# Reading a minibinder's interface with a bacterial HMA domain

Our starting design is a 72-residue minibinder that lays two helices against a bacterial HMA domain-containing protein.

Target sequence: MAEITFLVEGIVCTGCAMDMENIMLEMDGVEEATVNFKDGIFSITYDPGEIEVKNIIKKVKNLGFKTKIFTEQS

Starting design: HHHLSEAERAADERELARLYRLMFDLQMIKHYLRDLADAQGASPEIRRAQEITRLELRETVRQIKEVRRRLA

Backbone model:
């Protein structure tokens, strides 16, 4: 399993966060998706054997929020 | 690739509805537990509940996809 993290702006409630999570979870190969709208972090866990990361990135950008990729873990 | 009977298909559709309701509830719990941890600190009990919820949500999503594959 691999993980990709995005910084996202404009998410203001739990319902909006869950909508974004559900859109990603419907994709084959996506196992976990979590939006923390208070810090703007969207984390997605996926199987790189089932889905290419470029398709995840494209889907997130098409959600209509300002996004950029953030993969640093400390 | 499965040829389901009408009864098997109806049962899978009911199971899918149950699984989506469970997924919604687990997502609500996930967000609630994060808010609770932010407000009170992430006690060992809260951390355990978060881990259980995460694992159950992942399994629920896996089951949803399996049922959808059978219905496709």
């Amino acid at each position: 399993m691999a993980e990709i993290t995005f910084l996202v702006e404009g998410i203001v409630c739990t319902g909006c966060a869950m909508d974004m999570e559900n859109i990603m979870l419907e994709m084959d190969g996506v196992e976990e998706a979590t939006v923390n709208f208070k810090d703007g972090i969207f984390s997605i866990t996926y199987d790189p054997g089932e889905i290419e990361v470029k398709n995840i990135i494209k889907k997130v950008k098409n959600l209509g929020f300002k996004t950029k990729i953030f993969t640093e873990q400390s | 690739h499965h040829h389901l009977s009408e009864a098997e298909r109806a049962a899978d559709e009911r199971e899918l509805a149950r699984l989506y309701r469970l997924m919604f509830d687990l997502q609500m719990i996930k967000h609630y537990l994060r808010d609770l941890a932010d407000a009170q600190g992430a006690s060992p009990e809260i951390r355990r509940a978060q881990e259980i919820t995460r694992l159950e949500l992942r399994e629920t999503v896996r089951q949803i996809k399996e049922v959808r594959r059978r219905l496709a």

The binder's first helix runs along a target helix bearing Met18, Glu21, Asn22 and Glu26, and reaches the neighbouring strand. Its second helix meets the target's Leu25, Glu26, Glu31 and Glu32. All structures here, and all effects on binding, are computed rather than measured.

Each design modifies the running best, initially the starting design.

## 1. K30T+D35E+K65Q+R68N

Binder Lys30 and Arg68 form salt bridges with target Glu21 and Glu26, Lys65 hydrogen-bonds to the target's backbone, and Asp35 has no steady partner. Can neutral residues replace the three positive ones?

Result: The design is predicted to be strongly deleterious. No reliable pose emerges, plausibly because this acidic surface needs positive partners.

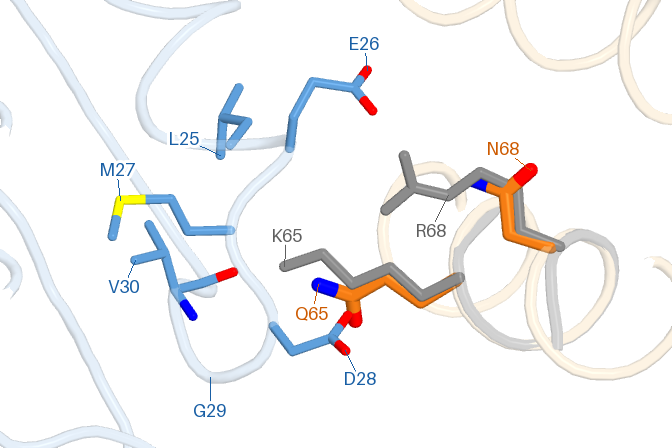
K65Q and R68N overlaid on the earlier pose near target Leu25 to Val30, with old side chains gray, new ones orange and target residues blue. Dashes in these pictures mark polar contacts in a single prediction; the text follows the consensus of the predictions, so the two can differ.

## 2. H31T+R34E

Binder His31 touches target Thr14 and Met18 and hydrogen-bonds to Glu21, while binder Arg34 bonds to the backbone of target Val35. What follows from shrinking one and reversing the other's charge?

Result: The pair is predicted to be highly deleterious, leaving the pose uncertain. Glutamate cannot donate arginine's hydrogen bond, which may contribute.

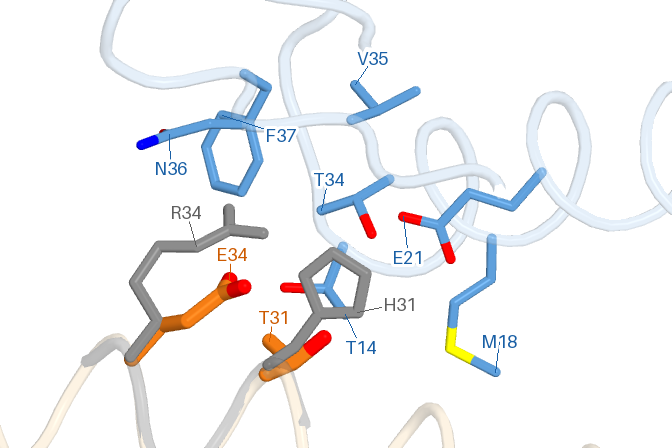
H31T and R34E overlaid on the earlier pose near target Thr14, Glu21 and Val35.

## 3. Y20K+F24V+Q27A+R68I

Binder Tyr20 and Arg68 hold target Glu26. Binder Phe24 and Gln27 cover target Met18, and the glutamine also hydrogen-bonds to target Glu21 and Asn22. Will a lysine and three smaller nonpolar residues serve?

Result: The combination is predicted to be strongly deleterious. The binder finds no convincing placement, perhaps because packing and hydrogen bonds go together.

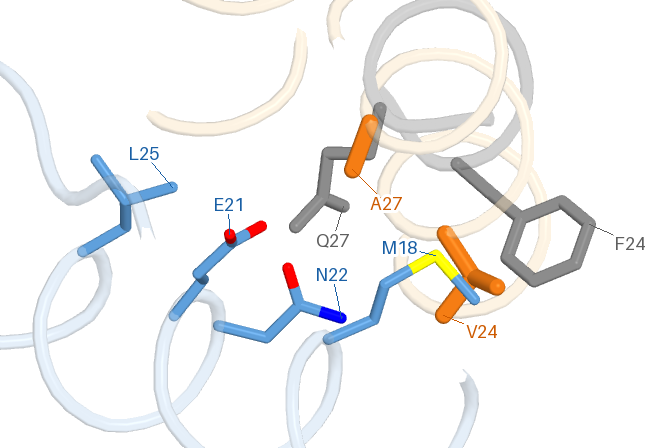
Q27A and F24V beside target Met18, Glu21 and Asn22.

## 4. Y20M+Q27M+H31L+R34D

All four original binder residues make hydrogen bonds, reaching target Glu26, Glu21, Asn22 and Val35. Can three hydrophobic side chains and an aspartate take over?

Result: This is predicted to be severely deleterious, with no dependable pose. Lost polar contacts and added negative charge are both suspects.

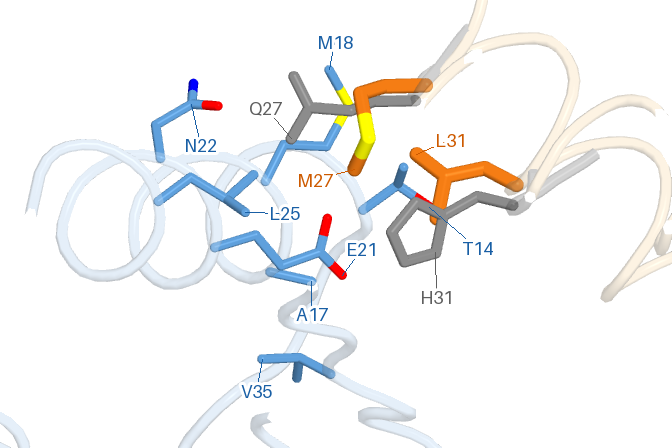
Q27M and H31L overlaid on the earlier pose near target Met18, Glu21 and Asn22.

## 5. Y20H+M23I

Binder Tyr20 hydrogen-bonds to target Glu26, whereas Met23 only grazes target Asn22 and Leu25. What do a smaller ring and a branched side chain offer?

Result: The pair is predicted to be strongly deleterious. Ile23 rests against target Asn22, but His20 has no stable contact and binder Gln27 loses its bond to target Glu21. Histidine may be too short at position 20.

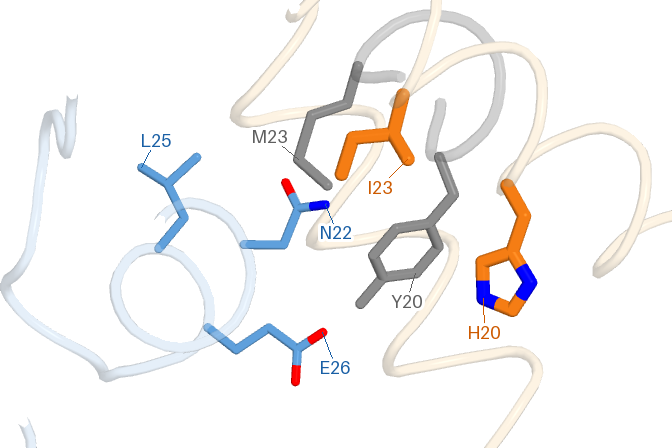
M23I and Y20H beside target Asn22, Leu25 and Glu26.

## 6. Q27V+H31M

Binder Gln27 and His31 both lie against target Met18 and hydrogen-bond to Glu21. Does this patch prefer two nonpolar neighbours?

Result: The change is predicted to be highly deleterious, and the pose is unresolved. Removing both hydrogen bonds may leave target Glu21 poorly satisfied.

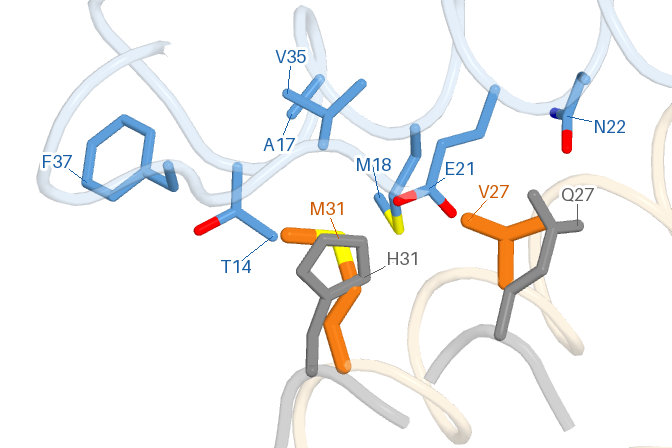
H31M and Q27V beside target Met18, Glu21 and Asn22.

## 7. K30Y+R34Q+R58Y+K65I

Binder Lys30 and Arg58 pair with target Glu21 and Glu32, while Arg34 and Lys65 bond to the target's backbone. Can uncharged residues, two of them aromatic, stand in?

Result: The design is predicted to be strongly deleterious. It has no trustworthy pose, probably reflecting the loss of four positive charges.

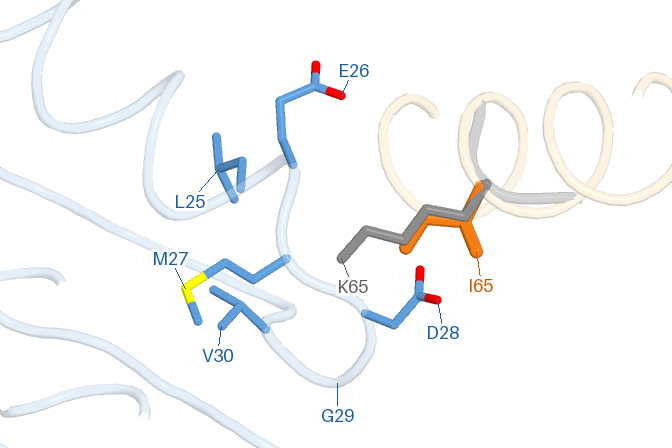
K65I overlaid on the earlier pose near target Leu25, Met27 and Val30.

## 8. H31F+V61I

Binder His31 hydrogen-bonds to target Glu21, and Val61 touches target Leu25. What does a little more hydrophobic bulk do?

Result: It is predicted to be severely deleterious, with no clear placement. Phenylalanine cannot keep the hydrogen bond, though crowding by isoleucine is also possible.

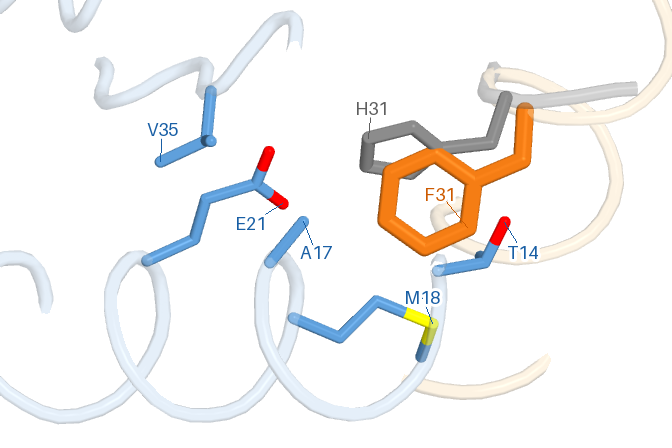
H31F overlaid on the earlier pose near target Thr14, Met18 and Glu21.

## 9. M23R+F24M+Q27L+P44A

In the binder, Met23 skims target Asn22 and Leu25, Phe24 covers target Met18, Gln27 bonds to target Glu21 and Asn22, and Pro44 has no steady contact. What if position 23 becomes charged and 27 nonpolar?

Result: The design is predicted to be beneficial and becomes the running best. Arg23 bonds to target Asn22, lies against Leu25 and forms a salt bridge with Glu26. Binder Leu27 fits against target Met18, Glu21 and Leu25, and Met24 keeps the contact with target Met18. Leucine may be affordable because binder Lys30 and His31 still satisfy target Glu21, but no substitution earns sole credit.

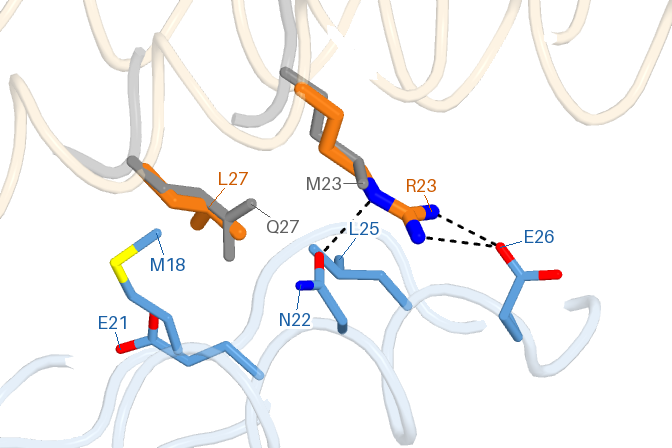
Q27L and M23R beside target Met18, Asn22, Leu25 and Glu26.

## 10. R23A+L27Q+K30A+E51Q

Binder Arg23 and Lys30 pair with target Glu26 and Glu21, Leu27 sits on the target helix, and Glu51 lacks a steady partner. Can alanines and glutamines do these jobs?

Result: The set is predicted to be strongly deleterious. No reliable pose remains, likely in part because two salt bridges are removed.

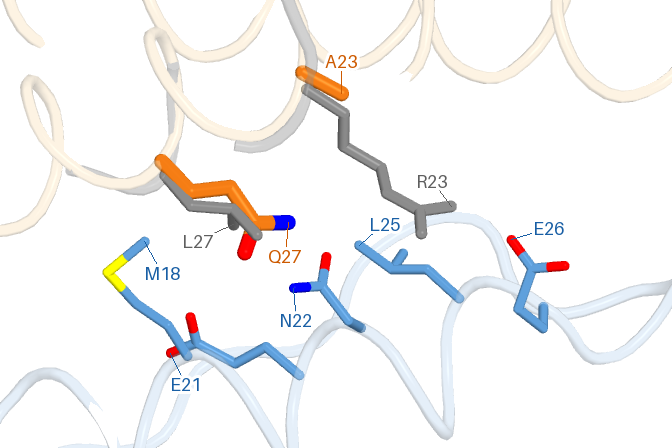
L27Q and R23A overlaid on the earlier pose near target Glu21, Leu25 and Glu26.

## 11. Y20R+R68K

Binder Tyr20 hydrogen-bonds to target Glu26, whose side chain and backbone also engage binder Arg68. How does this corner respond to another positive charge and a swap of basic residues?

Result: The pair is predicted to be beneficial, and both substitutions join the running best. Arg20 forms a salt bridge with target Glu26, while Lys68 keeps its predecessor's contacts and adds a bridge to target Asp28. Better charge matching is the likely reason.

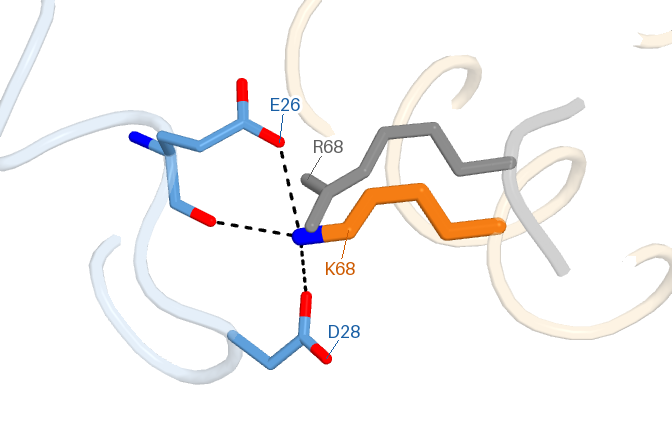
R68K beside target Glu26 and Asp28.

## 12. R20H+H31Y

Binder Arg20 pairs with target Glu26, and His31 touches target Thr14 and bonds to Glu21. What happens with a shorter residue at 20 and a larger ring at 31?

Result: The trade is predicted to be highly deleterious. Tyr31 keeps the hydrogen bond and adds target Ala17 and Met18, but His20 hardly reaches target Glu26, and binder Arg23 and Met24 lose packing. These losses apparently outweigh the gains.

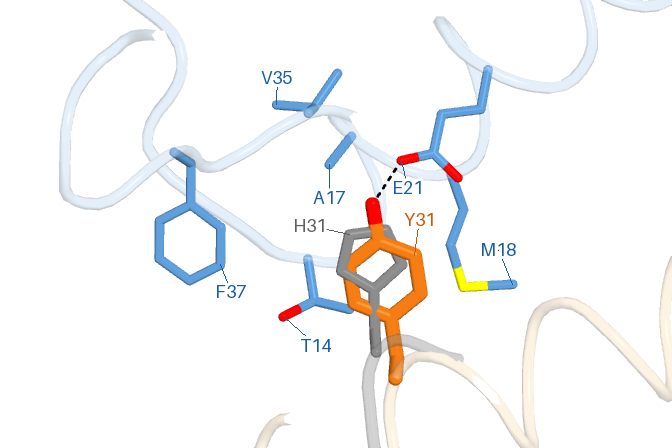
H31Y beside target Thr14, Ala17, Met18 and Glu21.

## 13. R23A+L27Q

Binder Arg23 engages target Asn22, Leu25 and Glu26, while Leu27 spans target Met18 to Leu25. With binder Lys30 retained this time, are they dispensable?

Result: Replacing them is predicted to be strongly deleterious. Gln27 hydrogen-bonds to target Asn22, which Ala23 merely brushes. Neither covers target Leu25, and a salt bridge to Glu26 is gone, which probably explains the cost.

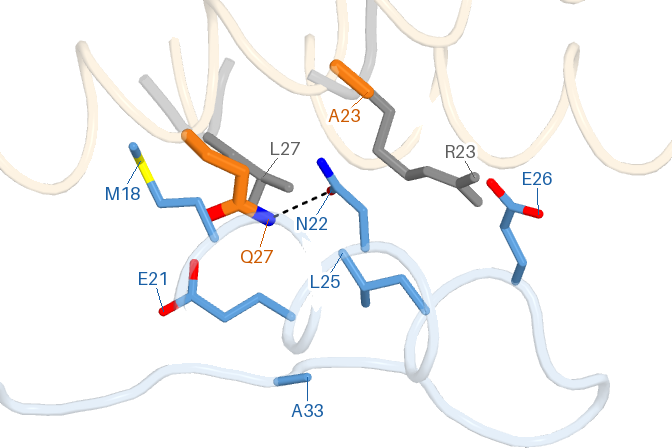
L27Q and R23A beside target Asn22, Leu25 and Glu26.

## 14. R23H+M24N+H31W+K68R

Binder Arg23 and Lys68 pair with target Glu26, Met24 covers target Met18 and Asn22, and His31 bonds to target Glu21. Does tryptophan suit position 31 amid these other changes?

Result: The design is predicted to be severely deleterious. Without a credible pose, tryptophan's bulk and the lost charge and packing remain only candidate causes.

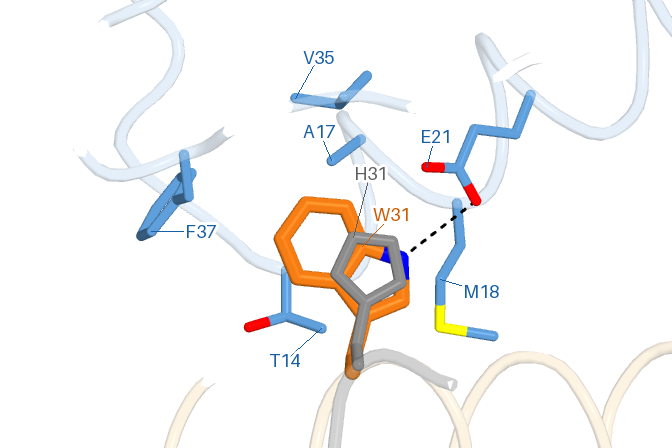
H31W beside target Thr14, Met18 and Glu21.

## 15. R23Y+L27A+R54A+K68E

Binder Arg23, Arg54 and Lys68 supply salt bridges to target Glu26, Glu32 and Asp28, and Leu27 supplies central packing. How does a less positive face with a small residue at 27 fare?

Result: It is predicted to be strongly deleterious, with no settled pose. Glu68 would face acidic target residues, so repulsion may compound the lost contacts.

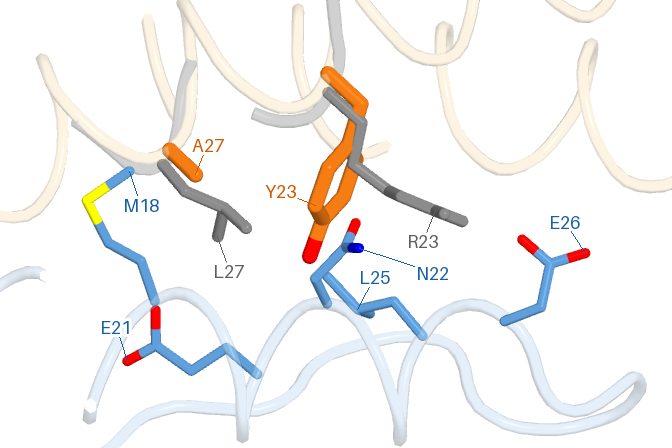
R23Y and L27A overlaid on the earlier pose near target Met18, Leu25 and Glu26.

## 16. R23H+M24F+L27Q+R34Q

Binder Arg23, Met24 and Leu27 surround target Asn22, and Arg34 bonds to the backbone of target Val35. What if 24 and 27 revert while both arginines are replaced?

Result: The combination is predicted to be deleterious. Phe24 and Gln27 recover their original contacts, but His23 and Gln34 scarcely reach the target. Salt bridges from binder positions 20 and 23 to target Glu26, and from 68 to Asp28, disappear, a likely source of the penalty.

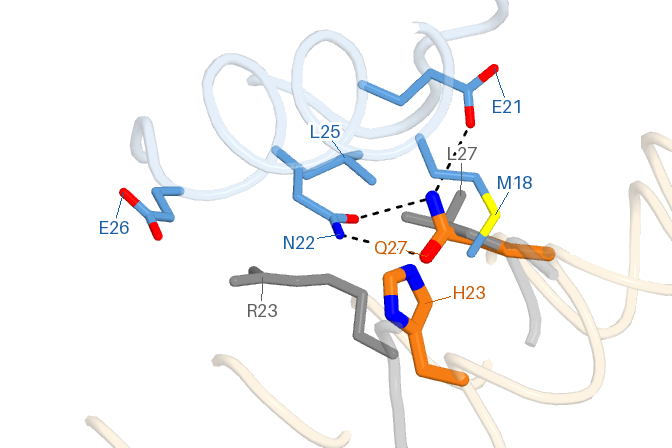
L27Q and R23H beside target Glu21, Asn22 and Glu26.

## 17. M24L+H31R

Binder Met24 rests on target Met18 and Asn22, and His31 bonds to target Glu21. Could arginine turn that bond into a salt bridge?

Result: The pair is predicted to be deleterious. Arg31 touches only target Thr14, and Leu24 only target Asn22. Positive charge seems useful only where geometry lets it meet a partner.

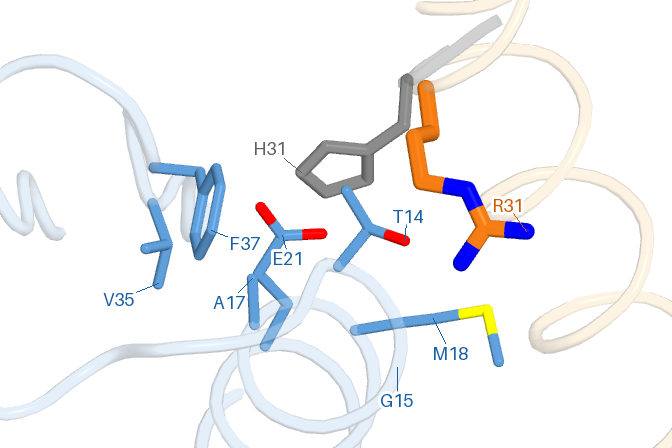
H31R beside target Thr14, Met18 and Glu21.

## What the target asks of a binder

The overall best is design 11, carrying Y20R+M23R+F24M+Q27L+P44A+R68K. Together these substitutions are predicted to be strongly beneficial relative to the start, and the interface is modelled with confidence.

Final design: HHHLSEAERAADERELARLRRLRMDLLMIKHYLRDLADAQGASAEIRRAQEITRLELRETVRQIKEVKRRLA

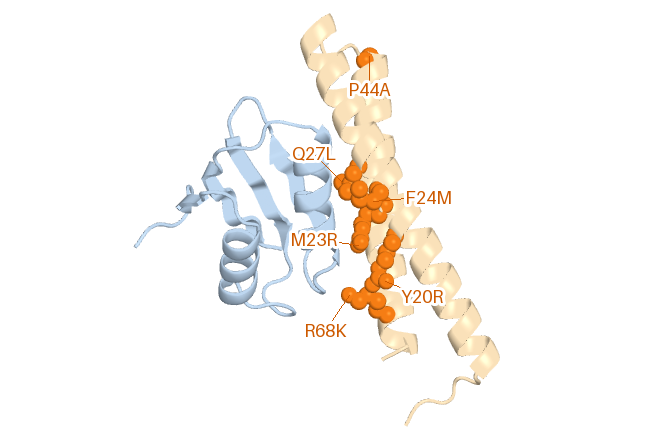
The final complex, with the target pale blue, the binder pale orange and side chains that differ from the start as orange spheres.

The predictions favor long, positive side chains facing the target's acids: binder Arg20, Arg23 and Lys68 around target Glu26 and Asp28, Lys30 at target Glu21, Arg54 and Arg58 at target Glu32, and Lys65 at target Glu50.

Between these, they favor nonpolar packing, with binder Met24, Leu27, Met28 and Val61 covering target Met18 and Leu25. They also favor hydrogen bonds from binder His31 to target Glu21 and from binder Arg34 to the target's strand.

They disfavor removing or reversing the positive charges, shrinking position 27, and replacing His31. Because every design changes several residues, the evidence is firmer for these groups of contacts than for any single position.